# Reshaping a nanobody against a bacterial cytotoxin

An exposed isoleucine sits on a helix of this bacterial cytotoxin, a hydrophobic knob just along from a run of glutamates and lysines. A nanobody of 124 residues is modelled against this helix and a nearby strand. Every structure and every effect on binding described here comes from computation, not measurement.

The target sequence is: MKIVRTDAFKKDFEKLPKTIQEKFEKKIILFISNIKHPSLRVKKMKGHKNRWEASIDMFYRFTFEIHQDFYLFRRIGPHDDVLKRL

The starting nanobody is: QVQLVESGGGLVQAGGSLKVSCAASGRSISTYYMAWFRQAPGKEREFVSGINKDGRADYADSVKGRFTISRDNTKNTVSLQMDSLKPEDTAVYYCAALGLFRDSLGLDVYKLYWGQGTQVTVSS

In silico complex, binder last:
């Protein structure tokens, strides 16, 4: 299954500290390999039909949609920022 | 589009050293995040080490100080030097390459490529 990112995700990502960008690259591989991996802390966001959250670390998150043939990565950043912009 | 072939696995005694290598073909890996994962029988595939395009390395806690990842973009290879090996390091070691491409529809797509793996067995 492939991962597609939005233009918003790309812009969010480019603003991240370099260390967080590097952590995300590791998390992507874990995500593709096993979306249920405990360190990802994947959960469905309440109040949304197709919005999911995963963890990069204690403070950084990304949000995504699940589709039949792909994941759509929507936003990435500090936890509070991501929750506001979904 | 990218093919990865691991080599250098084998049988080694605890405390010994082994170097595994991953040769990439089809495209240059110079812009790819490269990583080693491993999988023991009955276990999930787990992260061992990764190295980004700029050469910054990261390691799982269980291998820090014992394993060293390196990349050679000229030879299109990534290597993992494994020192002070323990029986719990026994696994199939997989090379992974993560690339980011713009598709024909103008969408950015992450693609993950895996090798077929190389067996590392550490006897006590």

Residues are numbered sequentially along each chain, without an antibody numbering scheme.

The isoleucine is target I29, and the binder surrounds it with Y33 from CDR1, L98 and L112 from CDR3, and framework residues F37 and W114. CDR2 faces the target's charged K18, E22 and K26. CDR3 also runs beside the target's N-terminal strand, where binder D108 and Y110 make backbone hydrogen bonds to R5 and I3, respectively. Each trial alters the best design so far and is compared with it.

## Trial 1: D54L

The D54L change is predicted to leave affinity for the target about the same. Binder D54, in CDR2, forms a salt bridge with target K18, whereas leucine only grazes that lysine. An exposed ion pair often contributes little, since water solvates both charges well, and that may be why this one can be spared. The starting design is retained.

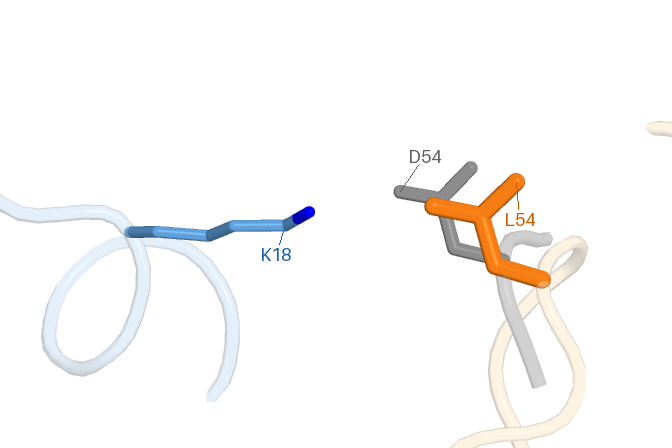
Binder D54L beside target K18, with the old side chain in gray, the new one in orange and target residues in blue. The close-ups each come from a single predicted structure, whose polar contacts are dashed; only those that persist from model to model count as bonds in the text.

## Trial 2: L100G

With L100G, predicted target binding is diminished. Binder L100, in CDR3, rests against target R5, whose long side chain offers a surface for hydrophobic packing. Glycine gives up nearly all of this contact. Binder D108 gains contact with target K10, but F37 loses target L30 and L98 loses I29. Lost packing and a more flexible loop could both contribute, and L100 stays.

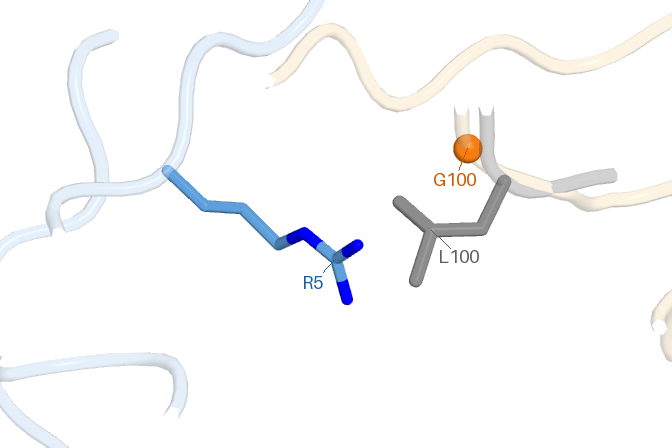
Binder L100G beside target R5.

## Trial 3: D58S

Once D58S is introduced, the binder is expected to hold the target more tightly. Binder D58, in CDR2, makes a salt bridge with target K26, while the serine has no persistent target contact in this model. The contacts therefore do not explain the gain. One possibility is that a carboxylate is costly to desolvate here, or is repelled by target E22 one helical turn from K26. D58S is carried forward.

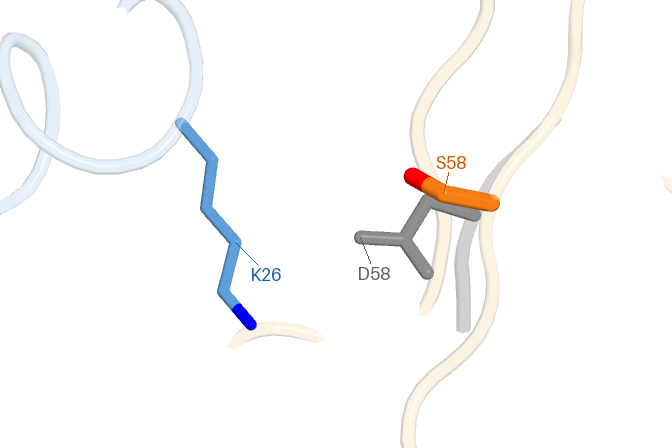
Binder D58S beside target K26.

## Trial 4: Y32A

The Y32A variant appears, in the prediction, to bind about as strongly as the best design so far. Neither tyrosine nor alanine at this CDR1 position keeps a contact with the target. Elsewhere, binder D54 pairs with target K18 and F37 loses touch with target L30. The ring seems to contribute little to the interface, and the change is not kept.

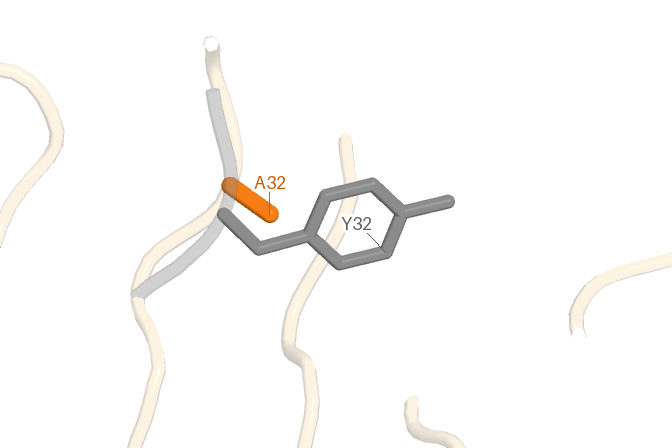
Binder Y32A, with no target residue near enough to be drawn.

## Trial 5: L98D

The L98D change severely compromises predicted affinity. Binder L98, in CDR3, lies against target I28 and I29, and aspartate keeps only the contact with I29. Although the two side chains have similar shapes, a carboxylate must shed water to enter this patch, and isoleucines offer no hydrogen bonds in return. That penalty probably accounts for much of the loss. L98 stays.

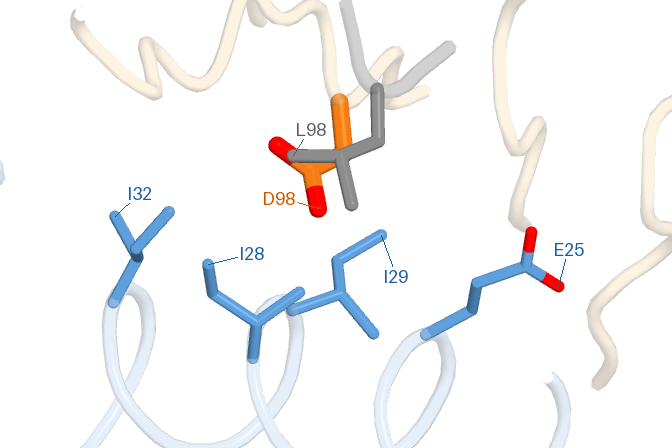
Binder L98D among target E25, I28, I29 and I32.

## Trial 6: A35Y

With A35Y, modelled binding is greatly diminished. Binder A35, at the end of CDR1, only brushes target I29. Tyrosine reaches both E25 and I29 and hydrogen bonds to the backbone of E25, but its neighbors pay for this: binder Y33 loses target I29, F37 loses L30, and R56 loses its packing on E22. The ring probably crowds a surface that already fits, so its new contacts displace existing ones. A35 stays.

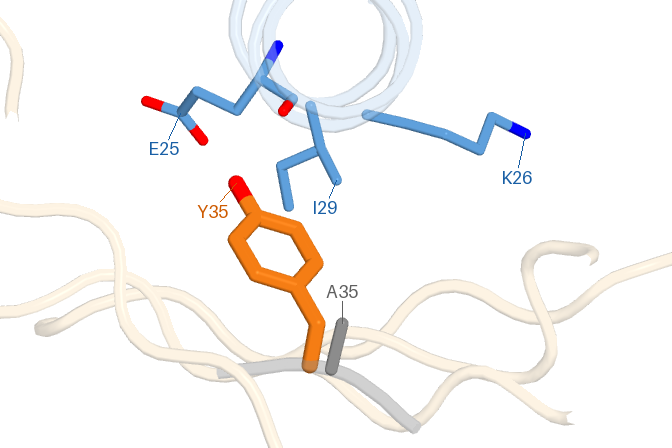
Binder A35Y near target E25, K26 and I29.

## Trial 7: R56K/Y110F

Once R56K/Y110F is introduced, the binder is predicted to hold the target more loosely. In CDR2, binder R56 packs against target E22 and forms a salt bridge with it, while lysine keeps only the packing. In CDR3, F110 preserves the tyrosine's backbone hydrogen bond to target I3 and its packing against I3, R5, F24 and I28.

The lost salt bridge is the visible difference, but the missing tyrosine hydroxyl could also matter. Neither change is tested alone, so the loss cannot be assigned, and neither is kept.

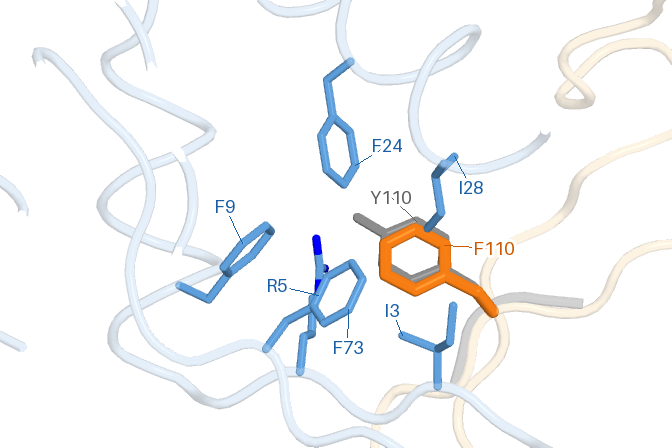
Binder Y110F among target I3, R5, F9, F24, I28 and F73.

## Trial 8: R56W

The R56W variant appears to bind more strongly than the best design so far, according to the prediction. Tryptophan abandons the arginine's contacts with target E22 and lies against K18 and T19 instead. Binder Y33 now packs against E22 and hydrogen bonds to it, and D54 forms its salt bridge with K18, although Y110 loses contact with target I28.

A broad indole ring suits the methylene groups of lysine and the methyl group of threonine. The gain may come from covering these while Y33 takes over at E22, which would make the salt bridge from position 56 replaceable. R56W joins D58S.

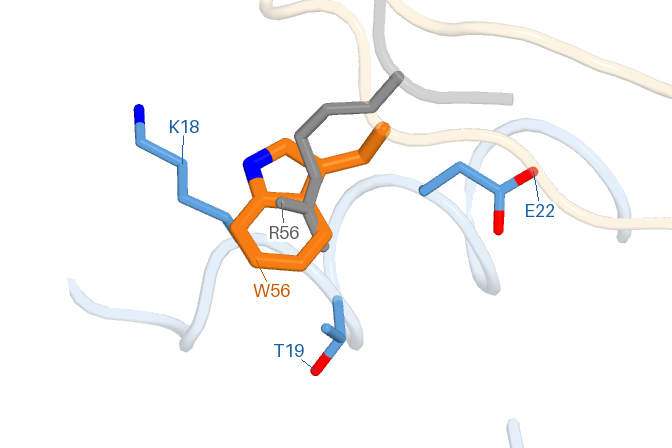
Binder R56W near target K18, T19 and E22.

## Trial 9: F101L

The F101L change leaves predicted affinity essentially intact. Neither side chain at this CDR3 position makes a lasting contact with the target, which fits the neutral result. A salt bridge appears between binder D103 and target K2 without any evident benefit. The best design so far keeps F101.

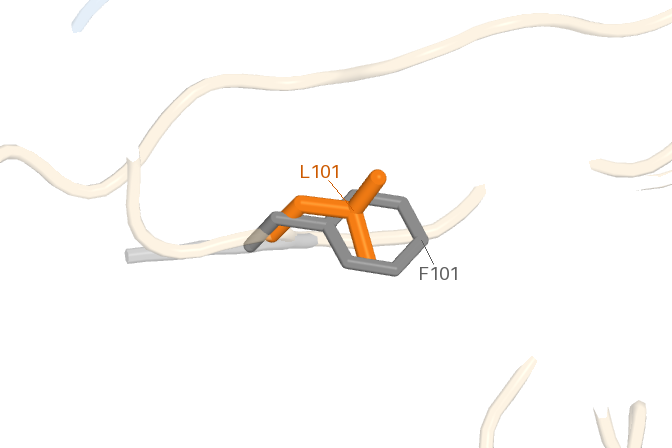
Binder F101L, with no target residue within drawing range.

## Trial 10: Y33R/S58D

With Y33R/S58D, computed binding is sharply diminished. Binder Y33 spans target E22, E25, K26 and I29 and hydrogen bonds to E22. Arginine retains the packing on the last three but loses E22. At binder position 58, serine by now also hydrogen bonds to E22, and aspartate trades this for packing and a salt bridge with K26.

New hydrogen bonds form from binder E44, N52 and Y110 to target N34, E22 and R5, respectively. Meanwhile, binder D54 and W56 lose their salt bridge and packing with K18, and F37 loses L30. S58D reverses an earlier gain and may well contribute, but the shares of the two changes are unknown. Both are discarded.

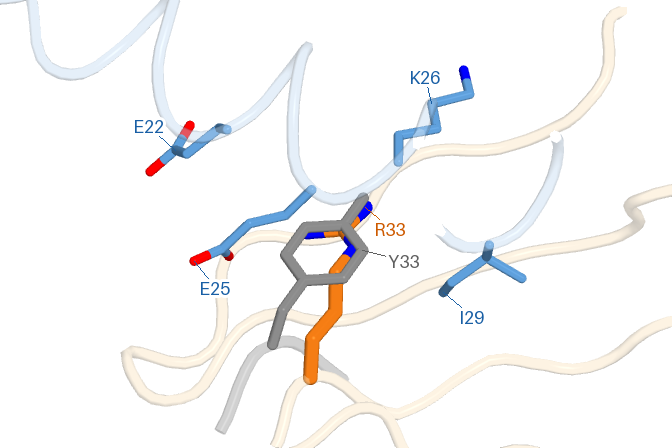
Binder Y33R facing target E22, E25, K26 and I29.

## Trial 11: L100V/F101L

Once L100V/F101L is introduced, the binder is expected to grip the target more tightly. Binder V100 packs against target R5 as leucine does, and L101 remains clear of the target. In CDR2, binder D54 gains packing against target K18.

Because F101L alone is neutral in the same background, L100V is the likelier source of the gain, though the two may cooperate. The local contacts offer no clear explanation. Valine, branched at its β carbon, may steady the loop while keeping the contact that glycine loses. Both changes are carried forward.

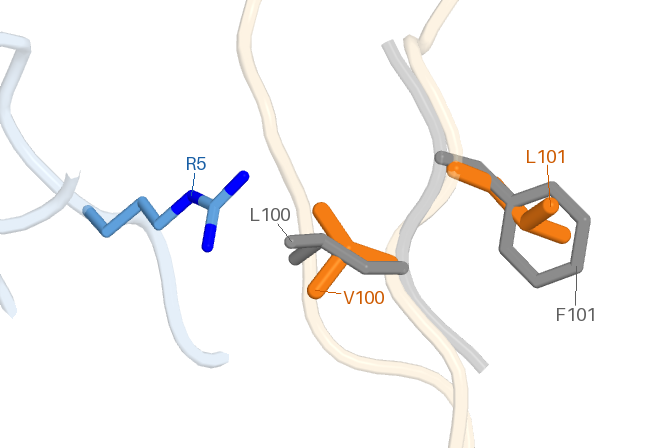
Binder L100V/F101L near target R5.

## Trial 12: D54Y/W56R

The prediction suggests that D54Y/W56R binds less strongly than the best design so far. Binder Y54 still packs against target K18 but cannot form the aspartate's salt bridge. R56 keeps the tryptophan's contact with target T19 but loses K18, and its earlier salt bridge with E22 does not return. Binder K53 no longer sits close to the like charge of K18, yet this does not compensate.

The earlier single changes at these positions make removal of the tryptophan the more plausible cause, although Y54 is not tested alone. Neither change is kept.

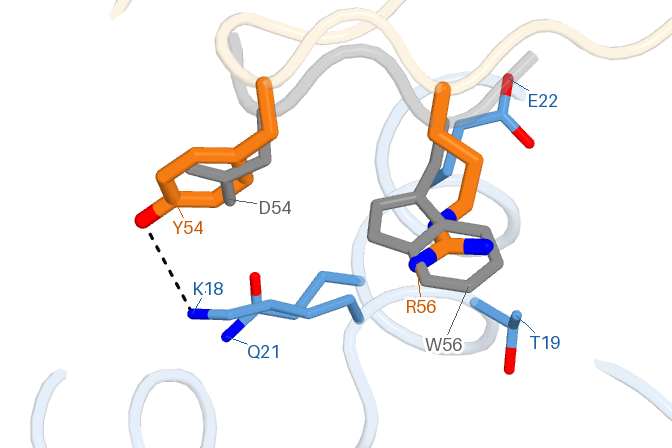
Binder D54Y/W56R near target K18, T19, Q21 and E22.

## Trial 13: Y33H

The Y33H change badly compromises predicted affinity. Histidine still touches target E22 and E25, but its hydrogen bond goes to E25 instead of E22, and the tyrosine's contacts with K26 and I29 disappear. Binder D54 also loses its packing against target K18. The smaller, more polar ring seems unable to span this stretch of helix, so Y33 stays.

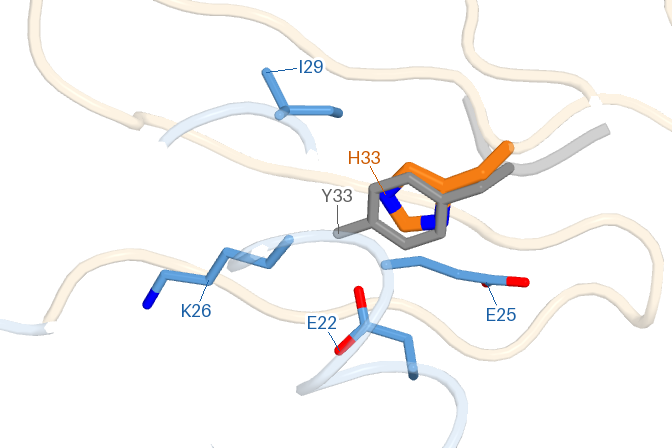
Binder Y33H beside target E22, E25, K26 and I29.

## Trial 14: Y33M

With Y33M, predicted binding is greatly diminished. Methionine keeps the tyrosine's packing against target E25 and I29 but loses E22 and K26, and it has no hydroxyl for the hydrogen bond. CDR2 loses packing too: binder N52 with target E22, D54 with K18, and W56 with T19. Hydrophobic contact with I29 is apparently not enough, and the change is dropped.

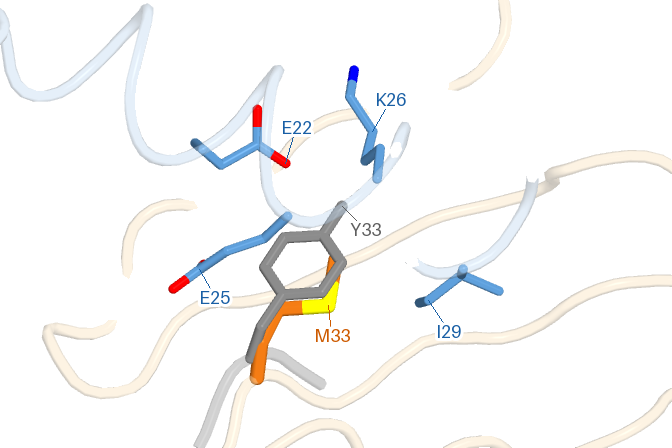
Binder Y33M beside target E22, E25, K26 and I29.

## Trial 15: Y33S

Once Y33S is introduced, the binder is modelled as holding the target far more loosely. Serine hydrogen bonds to target E25 but supplies none of the tyrosine's packing. Binder D54 stops packing against target K18, and W56 loses both K18 and T19. A hydroxyl seems to do little here without the ring that fills the space and carries it out to E22. Y33 stays.

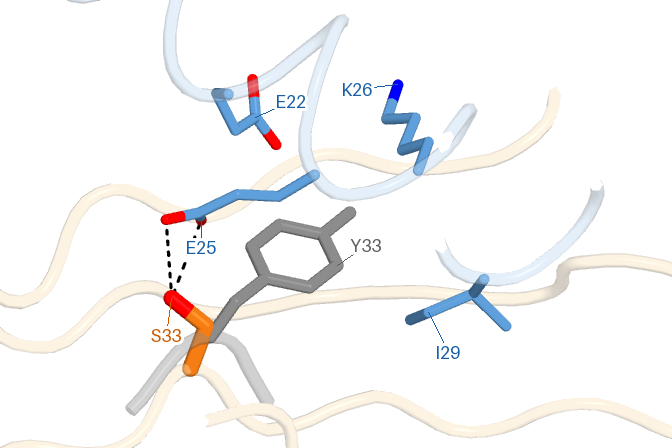
Binder Y33S beside target E22, E25, K26 and I29.

## Trial 16: Y33H/V109L

The Y33H/V109L variant appears to bind far less strongly than the best design so far in the prediction. Of the residues that binder Y33 covers, histidine keeps only target E25, with which it packs and hydrogen bonds. In CDR3, binder V109 rests against target K2, whereas leucine shifts to V4. Binder D108 gains packing and a salt bridge with target K10, while N52 loses E22 and D54 loses packing with K18.

Y33H alone already produces a large predicted loss. V109L does not rescue it, but its own effect remains unknown. Neither change is kept.

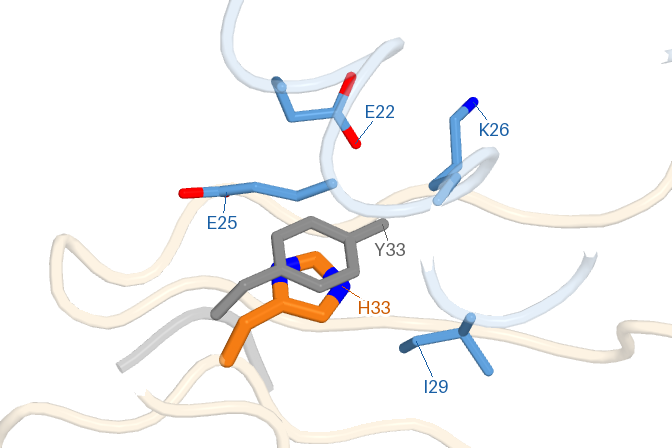
Binder Y33H, from the Y33H/V109L variant, beside target E22, E25, K26 and I29.

## Trial 17: Y33Q

The Y33Q change heavily compromises computed affinity. Glutamine packs against target E25 and I29 and hydrogen bonds to the backbone of E25, but it misses E22 and K26. Binder N52 and D54 again lose their packing against target E22 and K18. Gains in CDR3, where binder D108 pairs with target K10 and V109 meets I3 and V4, do not make up the difference.

Every replacement of Y33 loses the hydrogen bond to E22 and some CDR2 packing. This suggests that the tyrosine both covers the helix and helps seat the neighboring loop. It is retained.

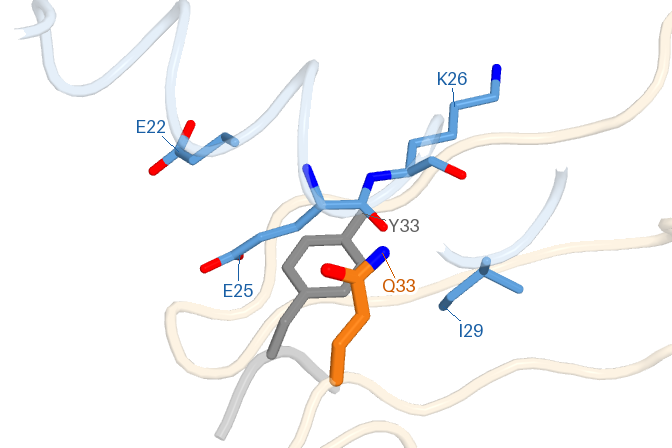
Binder Y33Q beside target E22, E25, K26 and I29.

## The resulting design

The best design overall comes from trial 11 and carries R56W/D58S/L100V/F101L. It is predicted to bind far better than the starting nanobody, and its interface is modelled with confidence.

Its sequence is: QVQLVESGGGLVQAGGSLKVSCAASGRSISTYYMAWFRQAPGKEREFVSGINKDGWASYADSVKGRFTISRDNTKNTVSLQMDSLKPEDTAVYYCAALGVLRDSLGLDVYKLYWGQGTQVTVSS

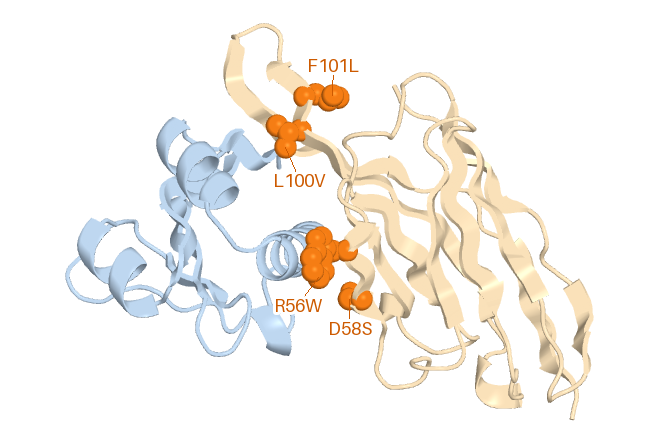
The whole final complex, with the target in pale blue, the binder in pale orange and the side chains that differ from the start as orange spheres.

## What this target wants from a binder

On the helix, the predictions favor tyrosine at binder position 33, long and broad enough to cover target E22, E25, K26 and I29 while hydrogen bonding to E22. They favor a hydrophobic leucine at 98 against target I28 and I29, and a small alanine at 35. Binder F37, L112 and W114 complete the packing around I29, although they are not varied here.

In CDR2, the predictions prefer tryptophan at 56, lying against target K18 and T19, and a small neutral serine at 58. Each outperforms a residue that forms a salt bridge. Along the strand, they favor a compact hydrophobic side chain at binder position 100 against target R5, with valine doing best when accompanied by L101. Binder D108 and Y110 supply the backbone pairing throughout. Positions 32, 54 and 101 tolerate the single changes tried.

The predictions argue against replacing Y33, burying a charge at 98, adding bulk at 35 or putting glycine at 100. Despite its many charged residues, this site appears to reward well-fitted packing more reliably than additional ion pairs.